A binder for this MafI family immunity protein from Enterobacteriaceae faces a mostly helical surface where aromatic rings lie among acidic side chains. The rings offer nonpolar surface to bury, whereas the carboxylates are costly to strip of water unless they receive a polar partner. Structures and effects on binding described here come from computation, not experiment.

Target sequence: MREGIKTFGARFAGRVNAEKLRFAIEYVDFGESGLAFETICDYIVEEDAPISEEEYRLAVEIFNDYGGKWGGFSIEHMKALIVKEGGSAL

Starting nanobody sequence: EVQLVESGGGLVQPGGSLRLSCTASGMISSIAEMGWYRQAPGNQRELAATIFSSGAALYADSVKGRFTISRDKNTVYLQMNSLKPEDTAVYYCHLRDRGEGGPSIKYWGQGTQVTVSS

Computed backbone of the complex, before any changes:
């Protein structure tokens, strides 16, 4: 799970401020994986980062794996950030 | 409804020390973390240090070894040693209040100026 949160966060390099994202991911190393995930989701919403449907689904999976206790407010808003353009992700 | 009051800022020479404090008051559910962000002129606000409910502390690379964050109940402190001109900024207290099952609520102080100049 800790590795899943770091991998999830790392996907947003270039779409979220790099320094903020690095610190949010680093929370995992301090035993704060729930806060890390929530903070990453908060930044995605605050910076209006475009996301894929697959990225949204992954966020929901992590949310459910943590018993629905972390990031729910931001995940609700992340659905509006899904970009449904075909072709070039990344 | 949560209020953060910072103190301890000021003018200091390079190599000097300052101790910031911030006390939270109001209807607090559960403090998940408290910490300090700073904003220098022309820059974005950035994390300097944060301390989690576990007592673990995370520091920005630029302050590691010079700054020490600590917390006693609703008060967070930042001991700043070996200060450099690059540490000049407004320092903002930050509190993440996270009750059971609810979303995080983030609070900010109004800021205290730290100026390091000869």

Numbering is sequential along each chain, not by an antibody scheme. All mutations are in the binder, and each candidate is built on the running best, initially the starting nanobody.

## Candidate 1

With glutamate 33 to leucine, alanine 56 to proline and glycine 99 to tyrosine, the modelled variant is seemingly a weaker binder. In CDR1, Leu33 lies against the target's Tyr27 and Leu35 but cannot keep the glutamate's hydrogen bond to Tyr27. Pro56 in CDR2 meets the target's Phe30 more fully, while position 99 in CDR3 still has no lasting contact. The added nonpolar contact may not repay the lost bond. The starting design remains the running best.

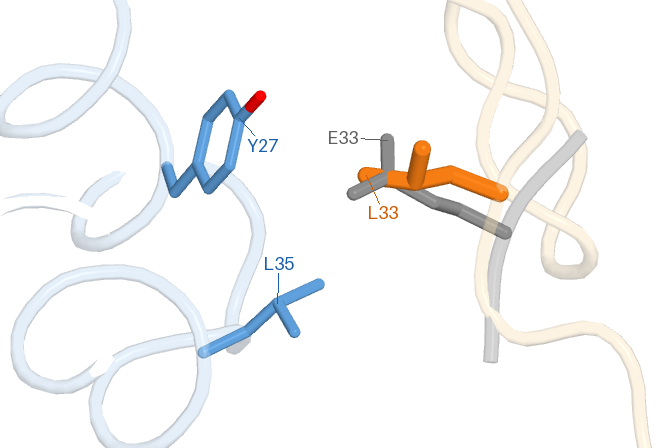
Glutamate 33 to leucine beside the target's Tyr27 and Leu35, with the old side chain gray, the new one orange and target residues blue. Only one of the repeated predictions is pictured each time, with dashes for its possible hydrogen bonds; the description keeps to bonds found in a majority of the models.

## Candidate 2

One would expect alanine 56 to tyrosine with serine 104 to lysine to bind far more weakly than the running best. Ala56 only grazes the target's Phe30, and Ser104 in CDR3 hydrogen-bonds to the target's Glu38. Both replacements are much larger, but the variant cannot be placed reliably, so crowding is only a guess. Neither is kept.

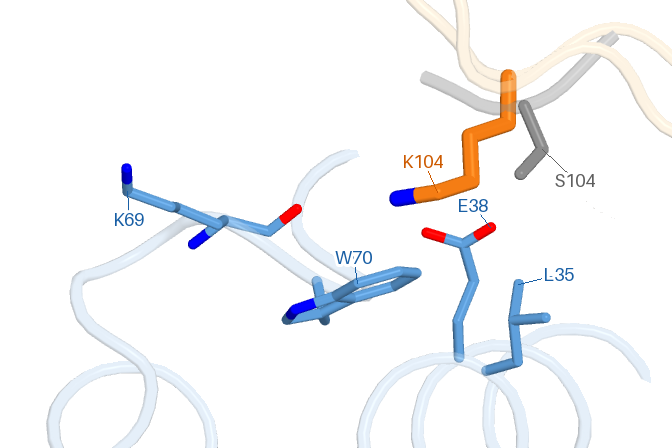
Serine 104 to lysine, laid onto the earlier design's pose, near the target's Glu38, Lys69 and Trp70.

## Candidate 3

For phenylalanine 52 to isoleucine, leucine 58 to valine and lysine 106 to phenylalanine, the predicted binding outlook is positive. The smaller CDR2 residues both give up the target's Phe30, but Ile52 retains its Tyr27, Glu32 and Leu35, and Val58 its Phe23, Glu26 and Tyr27. In CDR3, Phe106 trades salt bridges with the target's Asp42 and Glu46 for packing against Tyr43 and Glu46.

Elsewhere, the binder's Thr50 gains contact with the target's Phe23 and a hydrogen bond to Tyr27, and framework Leu47 reaches the target's Lys20. The binder's Ala32 loses its packing with the target's Leu35, and Arg96 its salt bridge to Glu38. Compact, branched side chains may let CDR2 seat better, though no single mutation can be credited. All three are carried forward as the new running best.

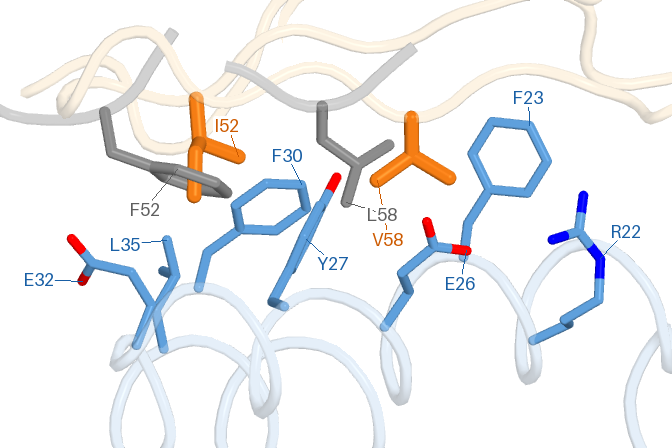
Leucine 58 to valine and phenylalanine 52 to isoleucine among the target's Phe23, Glu26, Tyr27, Phe30, Glu32 and Leu35.

## Candidate 4

Following isoleucine 52 to phenylalanine, tyrosine 59 to serine and glycine 101 to histidine, the binder is predicted to hold the target far less tightly. No dependable pose emerges. In the running best, Ile52 rests on the target's Tyr27 and Leu35, Tyr59 bonds through its backbone to Arg22, and Gly101 skims Phe73. The starting design accommodates Phe52, so the ring alone is not an obvious explanation. The set is discarded.

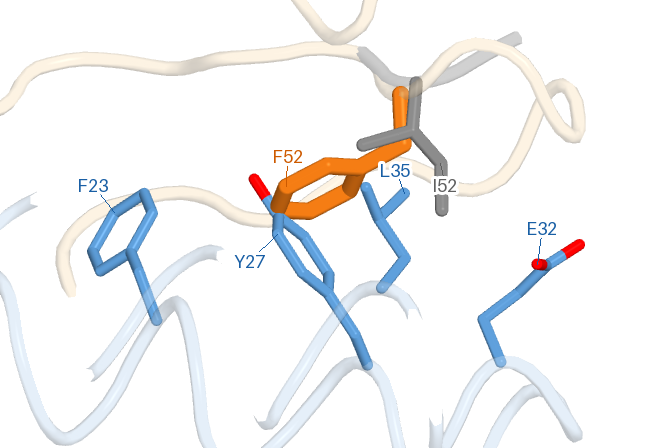
Isoleucine 52 to phenylalanine, laid onto the earlier design's pose, with the target's Phe23, Tyr27, Glu32 and Leu35.

## Candidate 5

Arginine 98 to tyrosine with glutamate 100 to aspartate is computed to weaken binding greatly. Tyr98 in CDR3 keeps the arginine's packing against the target's Glu38 and Trp70, but not its salt bridge to Glu38. Position 100 has no persistent contact in either form, so the missing positive charge is the likelier cause. Both mutations are dropped.

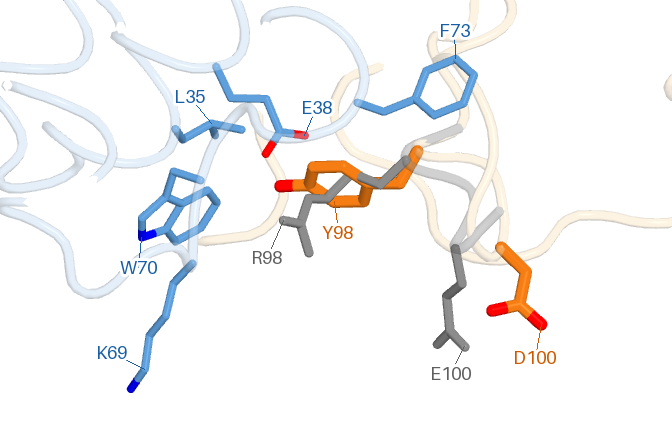
Arginine 98 to tyrosine and glutamate 100 to aspartate near the target's Glu38, Lys69, Trp70 and Phe73.

## Candidate 6

With threonine 50 to valine, alanine 57 to phenylalanine and tyrosine 59 to arginine, the modelled variant appears a much weaker binder. Valine resembles Thr50 in shape but lacks the hydroxyl to bond with the target's Tyr27. Ala57 sits at the edge of the target's Phe30, and Arg59 could bring like charge near its Arg22. Without a reliable pose, these possibilities cannot be separated. The running best stands.

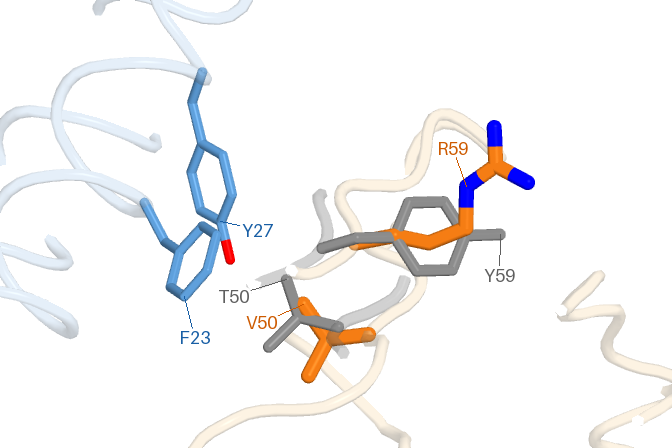
Threonine 50 to valine and tyrosine 59 to arginine, with the target's Phe23 and Tyr27.

## Candidate 7

One would expect valine 58 to arginine with glycine 102 to glutamate to bind far more weakly. A long, charged side chain replaces the valine nestled against the target's Phe23, Glu26 and Tyr27. Gly102 only brushes the target's Phe73, but glutamate there adds negative charge near an acidic surface. Either could matter, as the variant's placement is uncertain. Neither is retained.

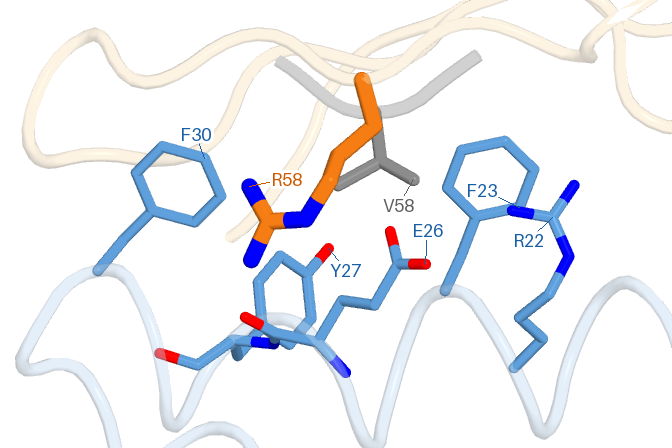
Valine 58 to arginine among the target's Arg22, Phe23, Glu26, Tyr27 and Phe30.

## Candidate 8

For isoleucine 52 to asparagine and proline 103 to leucine, the predicted binding outlook is strongly negative. No trustworthy pose is found. A polar amide plausibly fits poorly where Ile52 covers the target's Tyr27 and Leu35. Removing Pro103, which lies against the target's Phe73 and His77, may also loosen CDR3. The pair is set aside.

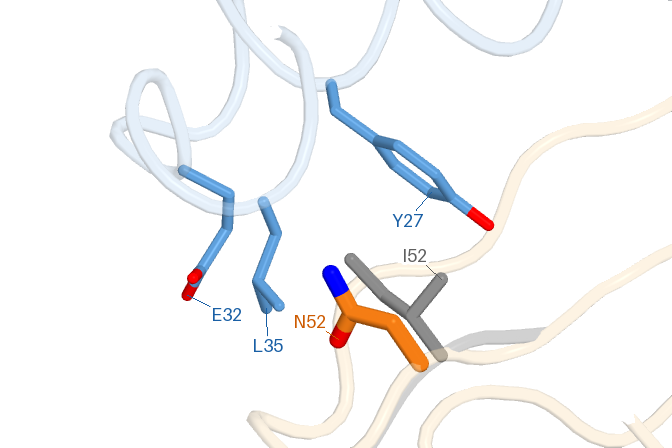
Isoleucine 52 to asparagine beside the target's Tyr27, Glu32 and Leu35.

## Candidate 9

Following serine 54 to asparagine and alanine 56 to phenylalanine, the binder is predicted to bind much less tightly. Locally, little seems amiss: Asn54 keeps the hydrogen bond to the target's Glu32 and adds one to the Phe30 backbone, while Phe56, like alanine, contacts Phe30. However, the binder's Thr50 and Tyr59 lose their bonds to the target's Tyr27 and Arg22, and Leu47 leaves Lys20. Extra bulk in CDR2 may lever these neighbours away. Neither mutation is kept.

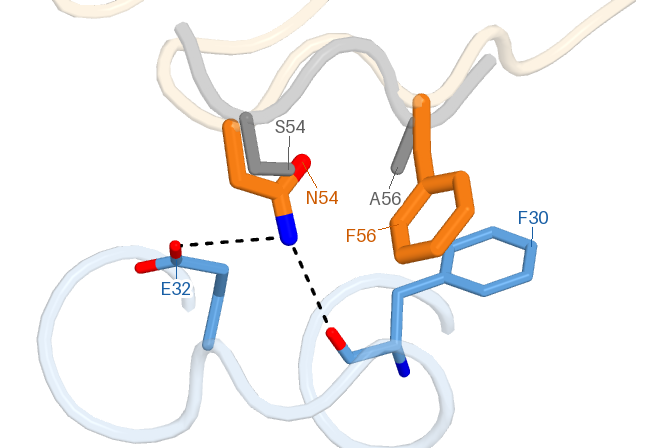
Serine 54 to asparagine and alanine 56 to phenylalanine with the target's Phe30 and Glu32.

## Candidate 10

Alanine 32 to serine with tyrosine 59 to tryptophan is computed to weaken binding sharply. The variant has no well-defined pose. Ala32 scarcely reaches the target's Leu35, and Tyr59 bonds to the target's Arg22 through backbone atoms that tryptophan shares, so the contacts do not explain the result. The running best is unchanged.

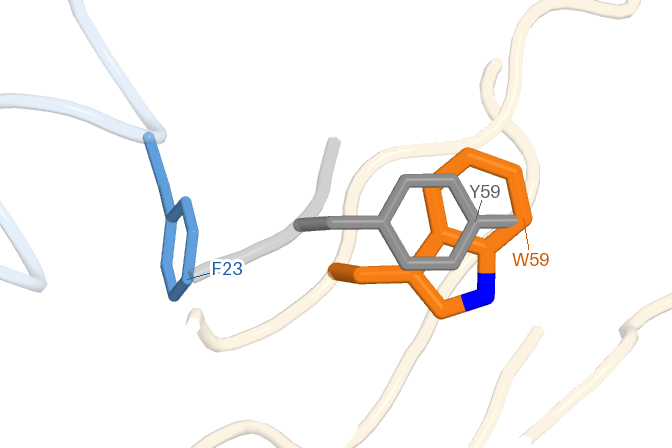
Tyrosine 59 to tryptophan near the target's Phe23.

## Candidate 11

With glutamate 33 to leucine, valine 58 to leucine and glycine 102 to serine, the modelled variant is seemingly a far weaker binder. Its position on the target is unresolved. Glu33 in the running best hydrogen-bonds to the target's Tyr27 and Tyr43, which leucine cannot do. Added bulk at 58, against the target's Phe23, or at 102, near Phe73, may contribute. None is carried forward.

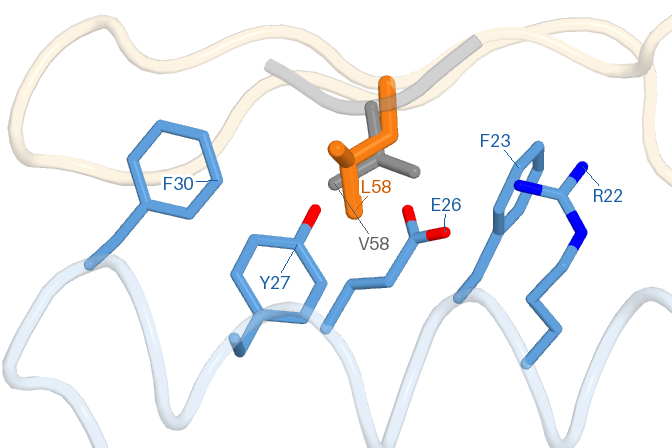
Valine 58 to leucine among the target's Phe23, Glu26, Tyr27 and Phe30.

## Candidate 12

One would expect glutamate 33 to isoleucine with alanine 56 to threonine to bind far more weakly. Isoleucine also lacks an acceptor for the target's Tyr27 and Tyr43 hydroxyls, and threonine puts a branch where Ala56 meets the target's Phe30. With no credible pose, the lost hydrogen bonds remain a plausible but unisolated cause. Both mutations are dropped.

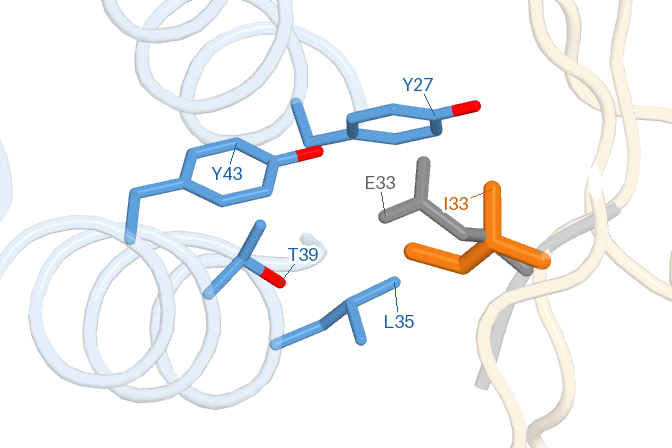
Glutamate 33 to isoleucine beside the target's Tyr27, Leu35, Thr39 and Tyr43.

## Candidate 13

For isoleucine 52 to leucine, valine 58 to leucine and phenylalanine 106 to lysine, the predicted binding outlook is strongly negative. Leu52 loses the target's Leu35, Leu58 regains Phe30, and Lys106 exchanges packing on Tyr43 and Glu46 for a salt bridge to Asp42. The binder's Arg96 recovers its bridge to the target's Glu38 and Tyr37 bonds to Tyr43, but the Thr50 hydrogen bond and Leu47 contact gained in candidate 3 disappear. Close fit here seems to outweigh extra salt bridges. The running best stands.

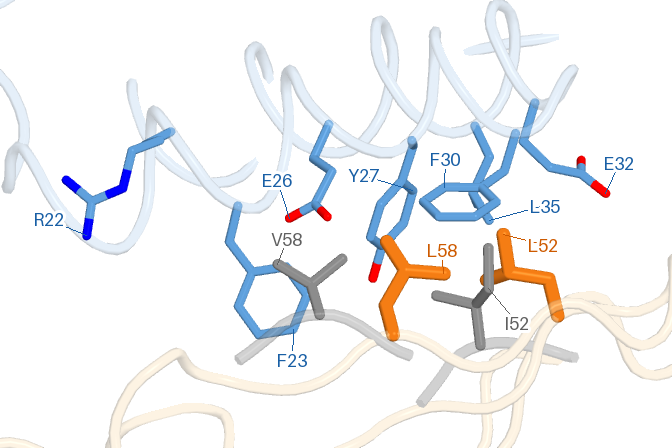
Valine 58 to leucine and isoleucine 52 to leucine with the target's Phe23, Tyr27, Phe30, Glu32 and Leu35.

## Candidate 14

Following glutamate 100 to serine and proline 103 to isoleucine, the binder is predicted to bind less tightly. Position 100 stays without a regular partner. Ile103 keeps the target's Phe73 but loses His77, and lacks the ring with which proline may brace the loop. Neither mutation is retained.

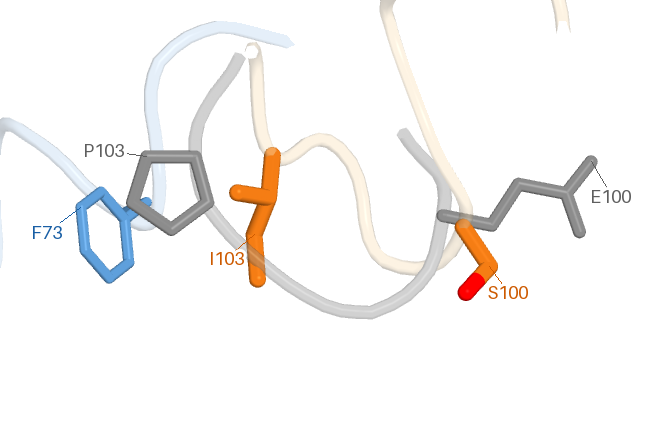
Proline 103 to isoleucine and glutamate 100 to serine near the target's Phe73, with the old binder laid onto the new pose.

## Candidate 15

Glycine 102 to histidine with serine 104 to arginine is computed to strengthen binding. Both new side chains only graze the target's Phe73, and Ser104's hydrogen bond, by now to the target's Asp42, is lost. The gain appears next door, where the binder's Ile105 settles against Asp42 and Phe73. This suggests a rearranged CDR3, perhaps helped by added positive charge near an acidic helix. The pair is carried forward as the new running best.

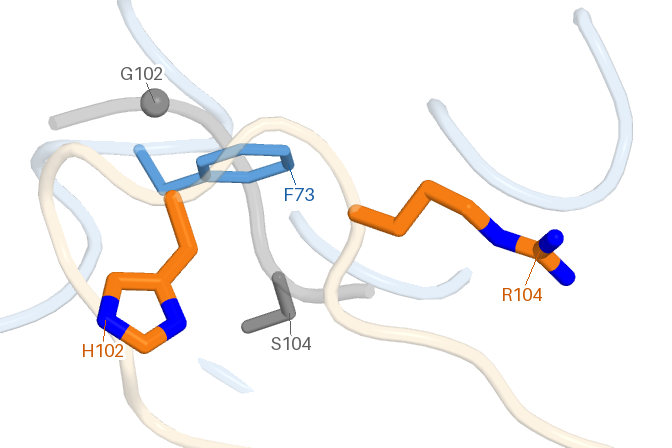
Serine 104 to arginine and glycine 102 to histidine near the target's Phe73, with the old binder laid onto the new pose.

## Candidate 16

With glutamate 33 to leucine and proline 103 to glycine, the modelled variant appears a much weaker binder. No reliable pose results. Leucine again removes the partner for the target's Tyr27 and Tyr43. Pro103 now hardly meets the target's Phe73, but glycine could make CDR3 more mobile. Both are discarded.

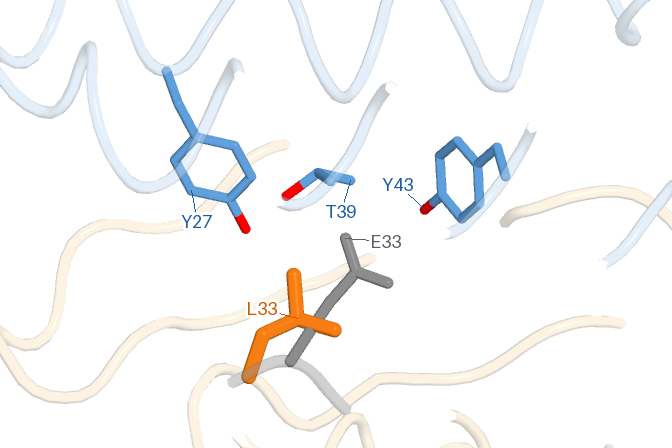
Glutamate 33 to leucine beside the target's Tyr27, Thr39 and Tyr43.

## Candidate 17

One would expect tyrosine 59 to isoleucine, arginine 96 to threonine and phenylalanine 106 to arginine together to bind far more weakly. Ile59 preserves the backbone bond to the target's Arg22. Thr96, however, loses the arginine's hydrogen bond to the target's Thr39 and salt bridge to Asp42. Arg106 pairs with the target's Glu46 and Arg104 with Glu38, yet the binder's Ile105 loses its packing and Glu33 its bond to Tyr43. The new ion pairs apparently cannot replace this network. The running best is unchanged.

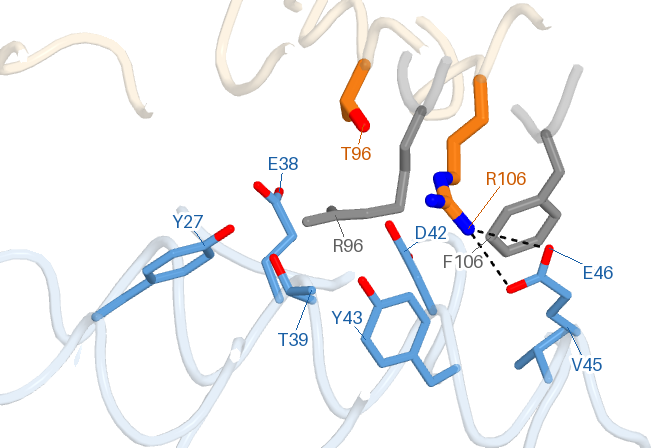
Phenylalanine 106 to arginine and arginine 96 to threonine near the target's Glu38, Thr39, Asp42, Tyr43 and Glu46.

## Candidate 18

For alanine 56 to proline, valine 58 to arginine and phenylalanine 106 to lysine, the predicted binding outlook is strongly negative. Pro56 stays on the target's Phe30. Arg58 forms a salt bridge to the target's Glu26 and hydrogen bonds to Tyr27 and the Phe23 backbone, while Lys106 swaps packing for a bridge to Asp42. But the pose shifts: the binder's Glu33 loses the target's Tyr43, Leu47 loses Lys20, and Asp61 pairs with Arg22 while approaching the like-charged Glu19. The local gains seem to cost overall fit, and none is kept.

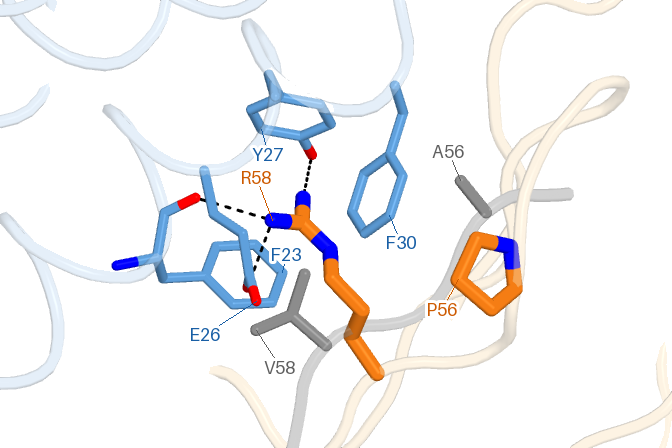
Valine 58 to arginine and alanine 56 to proline with the target's Phe23, Glu26, Tyr27 and Phe30.

## What the target wants

The overall best is candidate 15, combining Ile52, Val58 and Phe106 with His102 and Arg104. Its interface is modelled with confidence, and it is predicted to bind far better than the starting nanobody.

Final sequence: EVQLVESGGGLVQPGGSLRLSCTASGMISSIAEMGWYRQAPGNQRELAATIISSGAAVYADSVKGRFTISRDKNTVYLQMNSLKPEDTAVYYCHLRDRGEGHPRIFYWGQGTQVTVSS

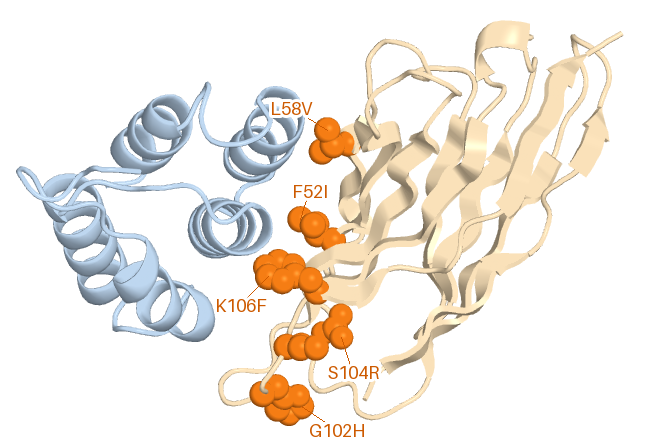
The final complex, with the target pale blue, the binder pale orange and side chains that differ from the start as orange spheres.

Since mutations always came in groups, preferences at single positions are inferences. Over the target's Phe23, Tyr27, Phe30 and Leu35, the predictions favor compact nonpolar residues: the binder's Ile52, Val58 and Ala56, flanked by Leu47. They also favor polar partners within this patch, with Glu33 bonding to the target's Tyr27 and Tyr43, Thr50 to Tyr27, Ser54 to Glu32 and the Tyr59 backbone to Arg22.

Along the target's acidic helix, the predictions favor the binder's Arg96 against Thr39 and Asp42, Arg98 against Glu38 and Trp70, and His94 bonding to Glu46. The binder's Ile105 and Phe106 supply nonpolar packing beside them, possibly supported by His102, Pro103 and Arg104.

The predictions disfavor a nonpolar residue at binder position 33, added bulk at 54, 56 or 58, and removal of Arg96 or Arg98. They also disfavor trading Phe106 for a positive charge, even when a salt bridge forms.